# Nanobody mutations at a helical site on an AbiV family protein

The target is an AbiV family abortive infection protein from Alphaproteobacteria, possibly a single domain of the full protein. The binding site spans several helices and a loop near the C terminus, and it mixes hydrophobic and charged side chains.

Target sequence: MADNWIQTDETEDVAGSIRQVIRLAQFVEKDPQAWKWVVIALHSALQGACVCHLTTTAAPVGAVTERNAGEWLAYFEDQRTNPNAIPPKTHLMGLPDLLKAVRKPYSAGDRSNAAGVAISESELNWLRGFHKNIRNQFVHFEPMGWSIEVSGIPEIAKLIARVIGEILRIGWAFRHQDSLQRKEMQRSLQALALIEWPT

Starting nanobody (VHH): QVQLQESGGGLVQPGGSLRLSCAASGSDYDGVTMGWYRQTPGNQRELVATITSDGETYYADSLKGRFTISRENAENTVYLQMNSLKPEDTAIYYCKYKALYEGYDTIDYWGQGTQVTVSS

Residues are numbered sequentially along each chain, without an antibody numbering scheme, and all mutations are in the binder. The structures are computed models, so every effect on binding is a prediction, not a measurement. Each candidate is built from the best design so far and compared with it.

## 1. Thr33Ala/Thr52Ile

Thr33 in CDR1 grazes target Leu194, while Thr52 in CDR2 has no consistent contact. The pair is strongly disfavored by the calculation, and the starting design is kept. The candidate cannot be placed reliably on the target. Alanine removes a hydroxyl and a methyl near Leu194, which may matter, but the two effects are not separated.

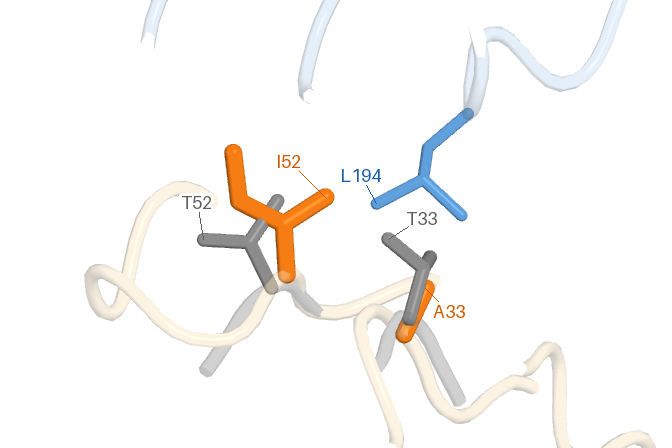
Thr33Ala/Thr52Ile overlaid on the earlier pose near target Leu194, with old side chains in gray, new ones in orange and target residues in blue. The close-ups each come from a single predicted structure, whose polar contacts are dashed; the description keeps to bonds found in a majority of the models.

## 2. Asp54Ser/Leu100Ile

Asp54 in CDR2 forms a salt bridge with target Arg187, and Leu100 in CDR3 rests against target Gln190 and Leu194. Changing both is predicted to be highly deleterious, and neither mutation is retained. The binding mode becomes uncertain. Serine cannot supply the negative charge, and isoleucine branches closer to the backbone than leucine; either could be responsible.

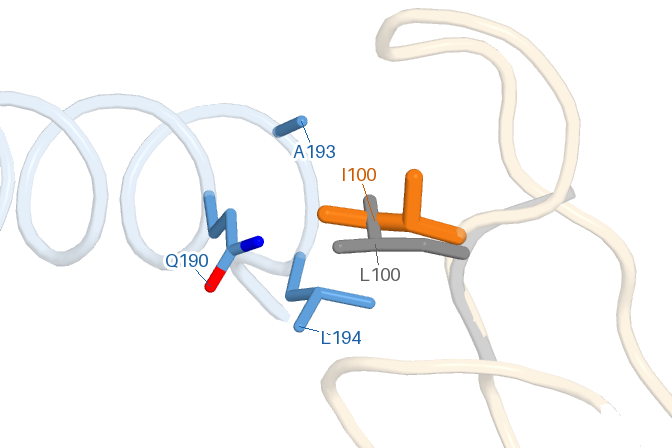
Leu100Ile beside target Gln190, Ala193 and Leu194.

## 3. Thr50Asn/Tyr58Phe/Lys96Arg

Thr50 in CDR2 and Lys96 in CDR3 both lie against target Glu196, the lysine forming a salt bridge. Tyr58 in CDR2 contacts target Gln26. The calculation strongly disfavors this combination, which is dropped. No dependable complex emerges. Arginine preserves the charge but is bulkier, so the fit around Glu196 may suffer, although loss of the tyrosine hydroxyl could also contribute.

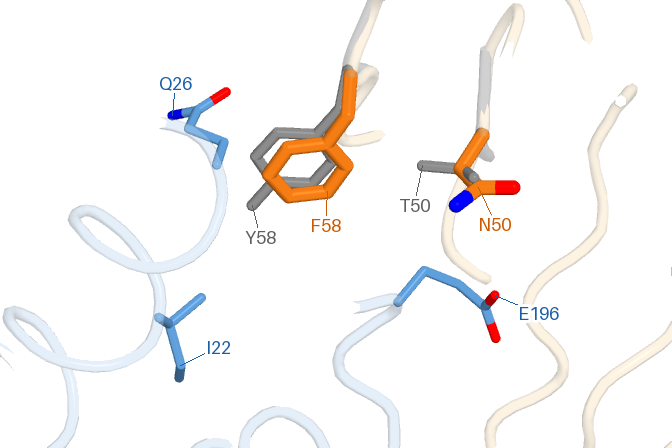
Tyr58Phe and Thr50Asn overlaid on the earlier pose, with target Ile22, Gln26 and Glu196.

## 4. Gly31Ala/Ala99Gly

Gly31 in CDR1 and Ala99 in CDR3 each make only slight contact with target Leu194. A large deleterious effect is predicted, so the starting design stays. The models do not settle on a binding position. Such faint contacts explain little, but exchanging glycine and alanine alters backbone freedom and might reshape either loop.

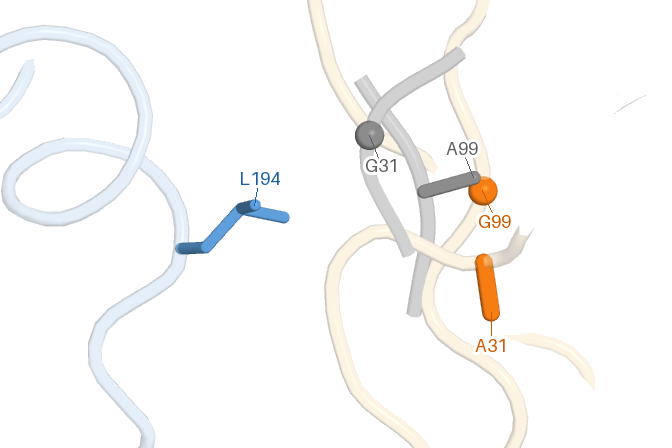
Gly31Ala/Ala99Gly overlaid on the earlier pose near target Leu194.

## 5. Tyr58Arg/Lys96Arg

Tyr58 lies against target Gln26, and Lys96 pairs with target Glu196. This candidate is heavily disfavored by the calculation and is discarded. Its placement is unreliable. It shares Lys96Arg with candidate 3, but both also change position 58, so neither site can be blamed alone.

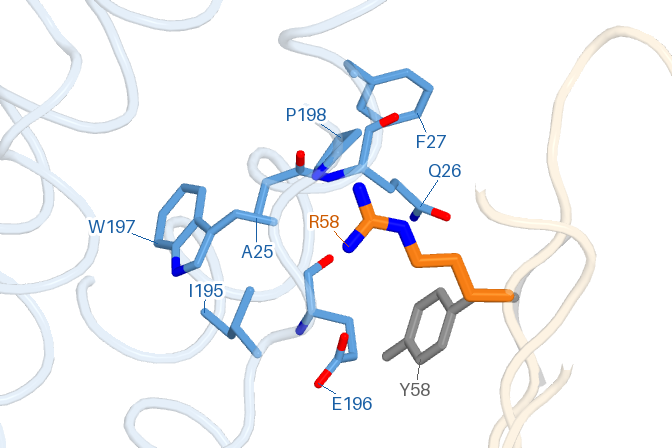
Tyr58Arg overlaid on the earlier pose, with target residues including Ala25, Gln26, Ile195 and Glu196.

## 6. Gly31Ala

Here Gly31, at the fringe of target Leu194, is changed by itself. The mutation is predicted to be strongly deleterious and is not kept. The added methyl is enough to leave the complex poorly defined, so Ala99Gly is not needed to account for candidate 4. The contacts offer no clear cause; CDR1 may depend on glycine's flexibility in this particular sequence.

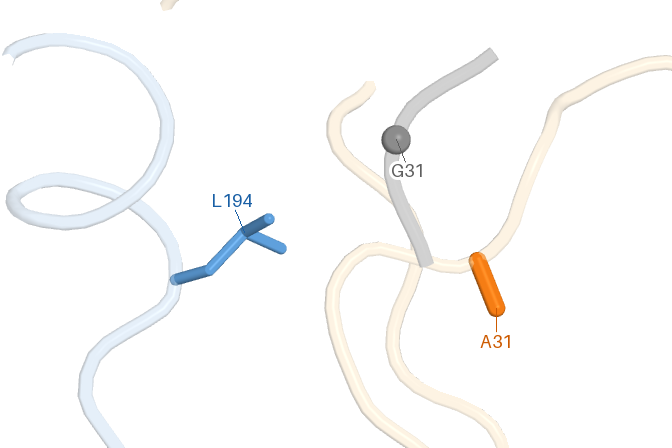
Gly31Ala overlaid on the earlier pose beside target Leu194.

## 7. Thr52Ile/Glu56Ile/Tyr104Trp

Thr52 and Glu56 in CDR2 have no lasting contact with the target. Tyr104 in CDR3 covers a patch formed by target Ala161, Arg162, Gly165, Leu189, Gln190 and Ala193. The combination is favored by the calculation and becomes the best design so far.

Ile56 now packs against target Ile22, which Ile52 also brushes, and Trp104 covers the same patch as the tyrosine. Binder Thr33 gains a hydrogen bond to the backbone of target Leu194. Added hydrophobic contact is a plausible reason, since the isoleucines face an aliphatic side chain and the larger ring suits a surface with small residues. Individual contributions are unresolved, but Thr52Ile, also present in candidate 1, is evidently acceptable here.

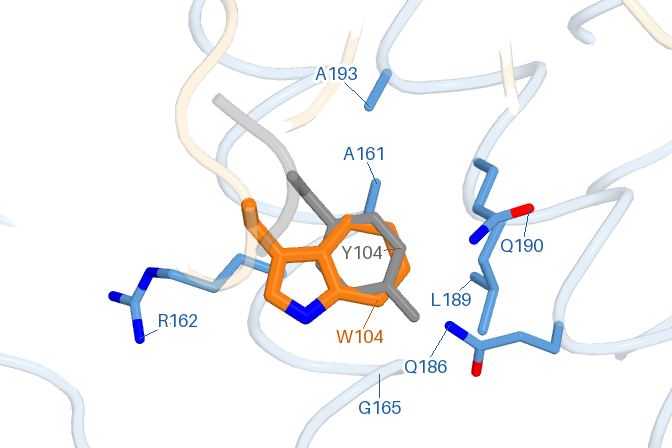
Tyr104Trp against target residues including Ala161, Arg162, Leu189, Gln190 and Ala193.

## 8. Asp28Thr

Asp28 in CDR1 makes no persistent contact with the target. Its replacement is predicted to be beneficial and is carried forward. Thr28 makes none either, so contacts do not explain the gain. An indirect effect on loop shape or overall charge is possible.

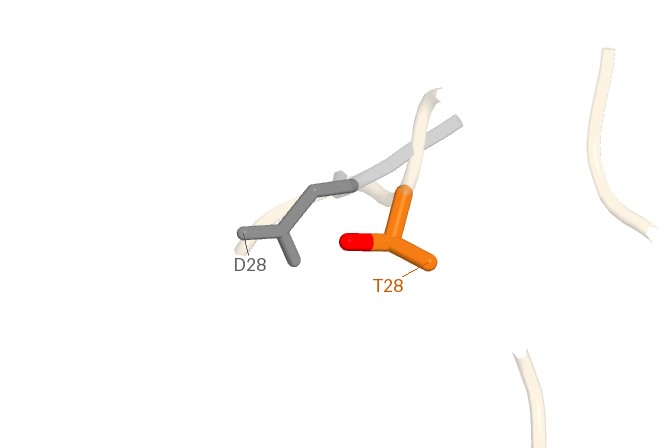
Asp28Thr, with no target residue close enough to be drawn.

## 9. Asp54Glu/Trp104Asn

Asp54 now only skims target Ile22, Arg187, Ser188 and Ala191, while Trp104 lies across the patch around target Ala161 and Leu189. The calculation weighs heavily against the pair, leaving candidate 8 in place. No trustworthy pose is obtained. Small, polar asparagine probably cannot replace the ring's broad packing, though the longer acid at position 54 may share the blame.

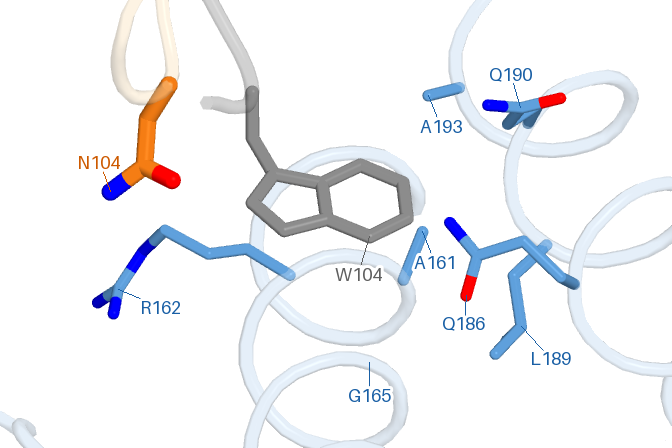
Trp104Asn overlaid on the earlier pose, with target residues including Ala161, Arg162, Leu189 and Ala193.

## 10. Thr33Ala

Thr33 sits against target Leu194 and hydrogen bonds to its backbone. The single mutation is strongly disfavored by the calculation, and threonine stays. With alanine, the nanobody has no well-defined position. Loss of both the hydroxyl and some packing is the likely cause, and this mutation may also account for candidate 1.

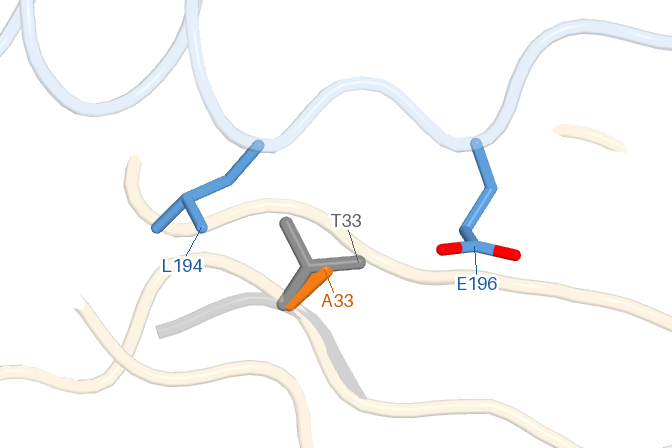
Thr33Ala overlaid on the earlier pose near target Leu194 and Glu196.

## 11. Thr33Ser/Ile52Val/Ile56Gly/Thr106Val

Thr33 bonds to the backbone of target Leu194, and Thr106 in CDR3 hydrogen bonds to target Lys158. Ile52 lightly touches target Ile22 and Ala191, and Ile56 is marginally in contact with target Ile22, Arg23 and Gln26. The set is predicted to be severely deleterious and is rejected. The modeled binding mode is unreliable. The first three mutations trim nonpolar surface, and valine lacks the hydroxyl that meets Lys158, so several losses may add up.

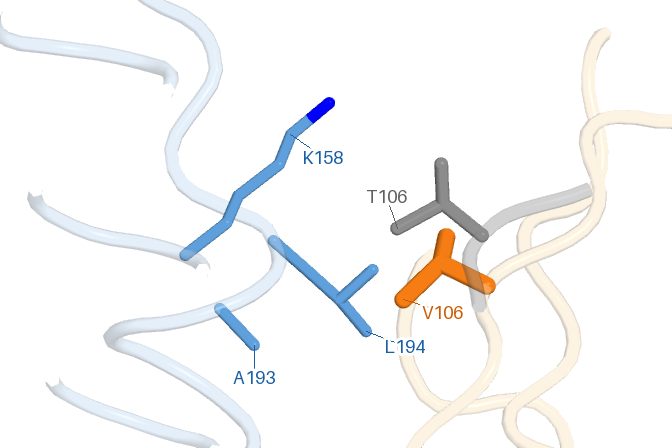
Thr106Val with target Lys158, Ala193 and Leu194.

## 12. Thr33Asn/Leu100Val

Both Thr33 and Leu100 contact target Leu194, the threonine through packing and its hydrogen bond; Leu100 also meets target Gln190 and Ala193. This pair is strongly disfavored by the calculation, so candidate 8 remains the best design so far. The interface cannot be modeled with confidence. Asparagine can hydrogen bond but has a different geometry, and the shorter valine may not reach the target helix.

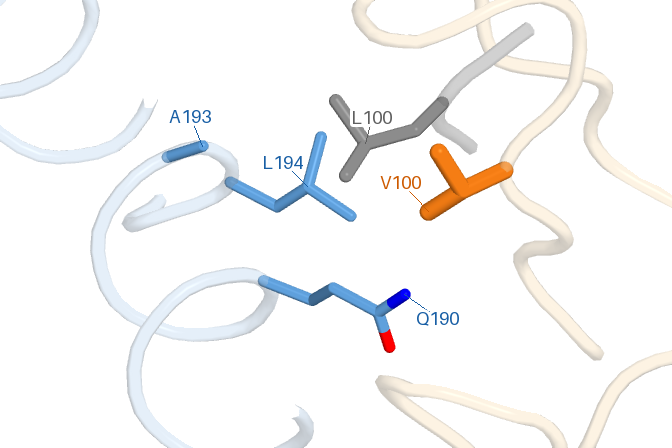
Leu100Val beside target Gln190, Ala193 and Leu194.

## 13. Ser53Asn/Asp105Glu

Ser53 in CDR2 is just within reach of target Arg187 and Ala191, whereas Asp105 in CDR3 has no stable contact. The prediction is beneficial, and both mutations are adopted.

Asn53 rests against Arg187, and Glu105 still has no stable contact. Elsewhere, binder Asp30 gains a hydrogen bond to target Gln190, and Ile52 settles against target Ala191 and Leu194. Binder Lys98 loses its hydrogen bond to the backbone of target Ile195, and Trp104 loses contact with target Gly165. A small shift that seats CDR2 more closely may explain the gain, but neither mutation is tested alone.

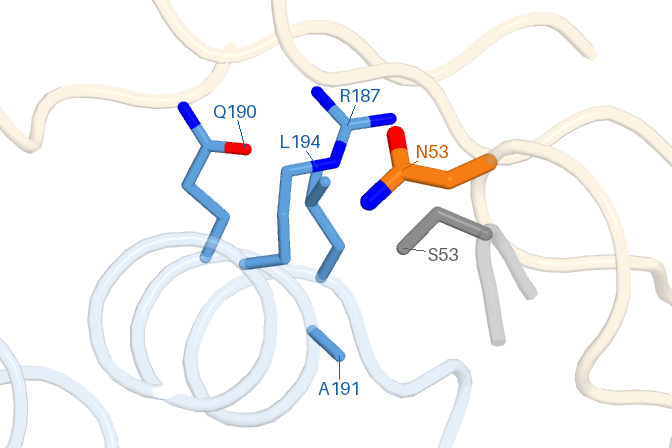
Ser53Asn with target Arg187, Gln190, Ala191 and Leu194.

## 14. Thr33Ile/Tyr58Arg/Leu100Tyr

Thr33 hydrogen bonds to the backbone of target Leu194. Tyr58 does the same with target Ile22 while lying against target Gln26 and Ile195, and Leu100 contacts target Gln190 and Leu194. The calculation disfavors these mutations by a wide margin, and candidate 13 stands. No convincing complex results. Isoleucine has no hydroxyl, arginine brings charge next to hydrophobic Ile195, and tyrosine may crowd the helix; any of these could contribute.

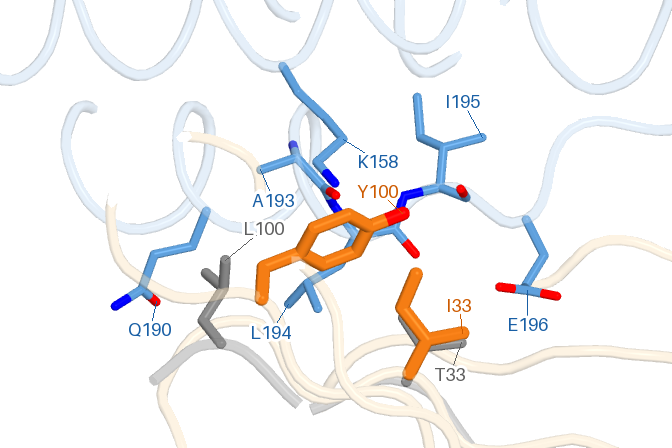
Leu100Tyr and Thr33Ile overlaid on the earlier pose, with target residues including Gln190, Ala193 and Leu194.

## 15. Gly31Ala/Val32Asn/Tyr58Met/Gly103Ser

In CDR1, Gly31 grazes target Gln190 and Leu194, and Val32 grazes Leu194. Tyr58 bonds to the backbone of target Ile22 and contacts target Gln26 and Ile195, while Gly103 in CDR3 has no regular contact. Together the mutations are predicted to be beneficial, giving a new best design so far.

Met58 packs against target Ala25, Gln26 and Ile195, and Ala31 against Gln190. Asn32 and Ser103 make only faint contact, with target Leu194 and Arg162 respectively, and binder Asp30 loses its bond to Gln190. Flexible, nonpolar methionine may fit well enough to offset the lost tyrosine hydrogen bond, although no mutation can be credited alone. Gly31Ala, deleterious in candidate 6, is accommodated here, perhaps because of the new neighbor at position 32 or the earlier mutations.

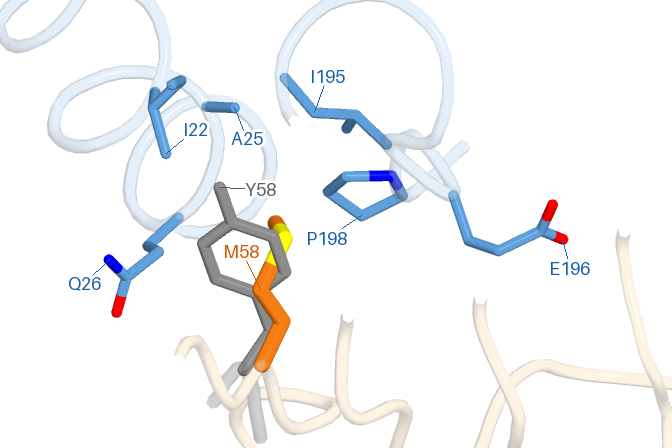
Tyr58Met among target residues including Ile22, Ala25, Gln26 and Ile195.

## 16. Asn32Tyr/Met58Leu/Trp104Phe

Asn32 has slight contact with target Leu194, and Met58 sits against target Ala25, Gln26 and Ile195. Trp104 spans target Ala161, Arg162, Leu189, Gln190 and Ala193. The predicted effect is strongly deleterious, and the mutations are set aside. The binding position is again uncertain. Tyrosine may crowd CDR1, leucine lacks methionine's reach, and phenylalanine lacks the polar group found in both tyrosine and tryptophan. These possibilities remain unseparated.

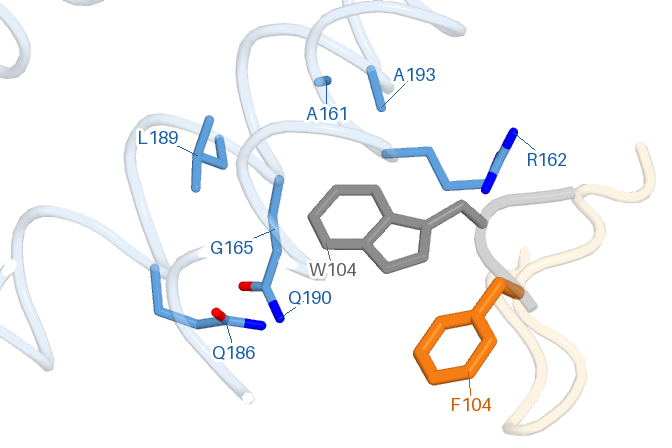
Trp104Phe overlaid on the earlier pose, with target residues including Ala161, Arg162, Leu189 and Ala193.

## Final design and target preferences

Candidate 15 is the best design overall. It is strongly favored over the start by the calculation, and its interface is modeled with confidence. It carries Asp28Thr/Gly31Ala/Val32Asn/Thr52Ile/Ser53Asn/Glu56Ile/Tyr58Met/Gly103Ser/Tyr104Trp/Asp105Glu.

Final sequence: QVQLQESGGGLVQPGGSLRLSCAASGSTYDANTMGWYRQTPGNQRELVATIINDGITMYADSLKGRFTISRENAENTVYLQMNSLKPEDTAIYYCKYKALYESWETIDYWGQGTQVTVSS

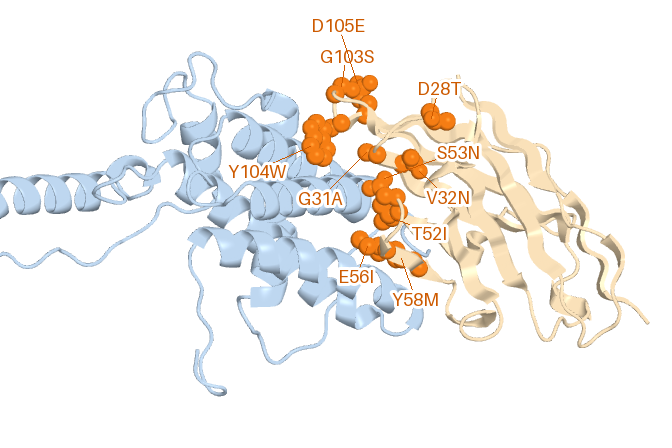
The final complex, with the target in pale blue, the binder in pale orange and side chains that differ from the start as orange spheres.

The predictions favor nonpolar packing around target Leu194 and the neighboring helices. Binder Ile52 meets target Ala191, Leu194 and Ile195, Ile56 meets Ile22, and Met58 meets Ala25, Gln26 and Ile195. In CDR3, the favored designs keep leucine at position 100 and a large aromatic at 104, with tryptophan in the best of them.

The predictions also favor specific polar partners. Binder Thr33, which bonds to the backbone of target Leu194, has direct support from a single mutation. Target Glu196 forms salt bridges with binder Lys96 and Lys98, takes a hydrogen bond from framework Tyr37 and rests against Thr50. Binder Asp54 pairs with target Arg187, and Thr106 bonds to target Lys158. Binder Asp61 and Asp108 lie near like charges, target Glu29 and Glu196 respectively, but neither is tested.

The calculation argues against replacing Thr33. On evidence from combined mutations only, it also argues against arginine at 58 or 96, replacing Asp54 or Leu100, and shrinking Trp104 to asparagine or phenylalanine. Alanine at 31 is disfavored in the starting sequence and appears in a favored design only alongside other mutations, so it should not be assumed to transfer alone.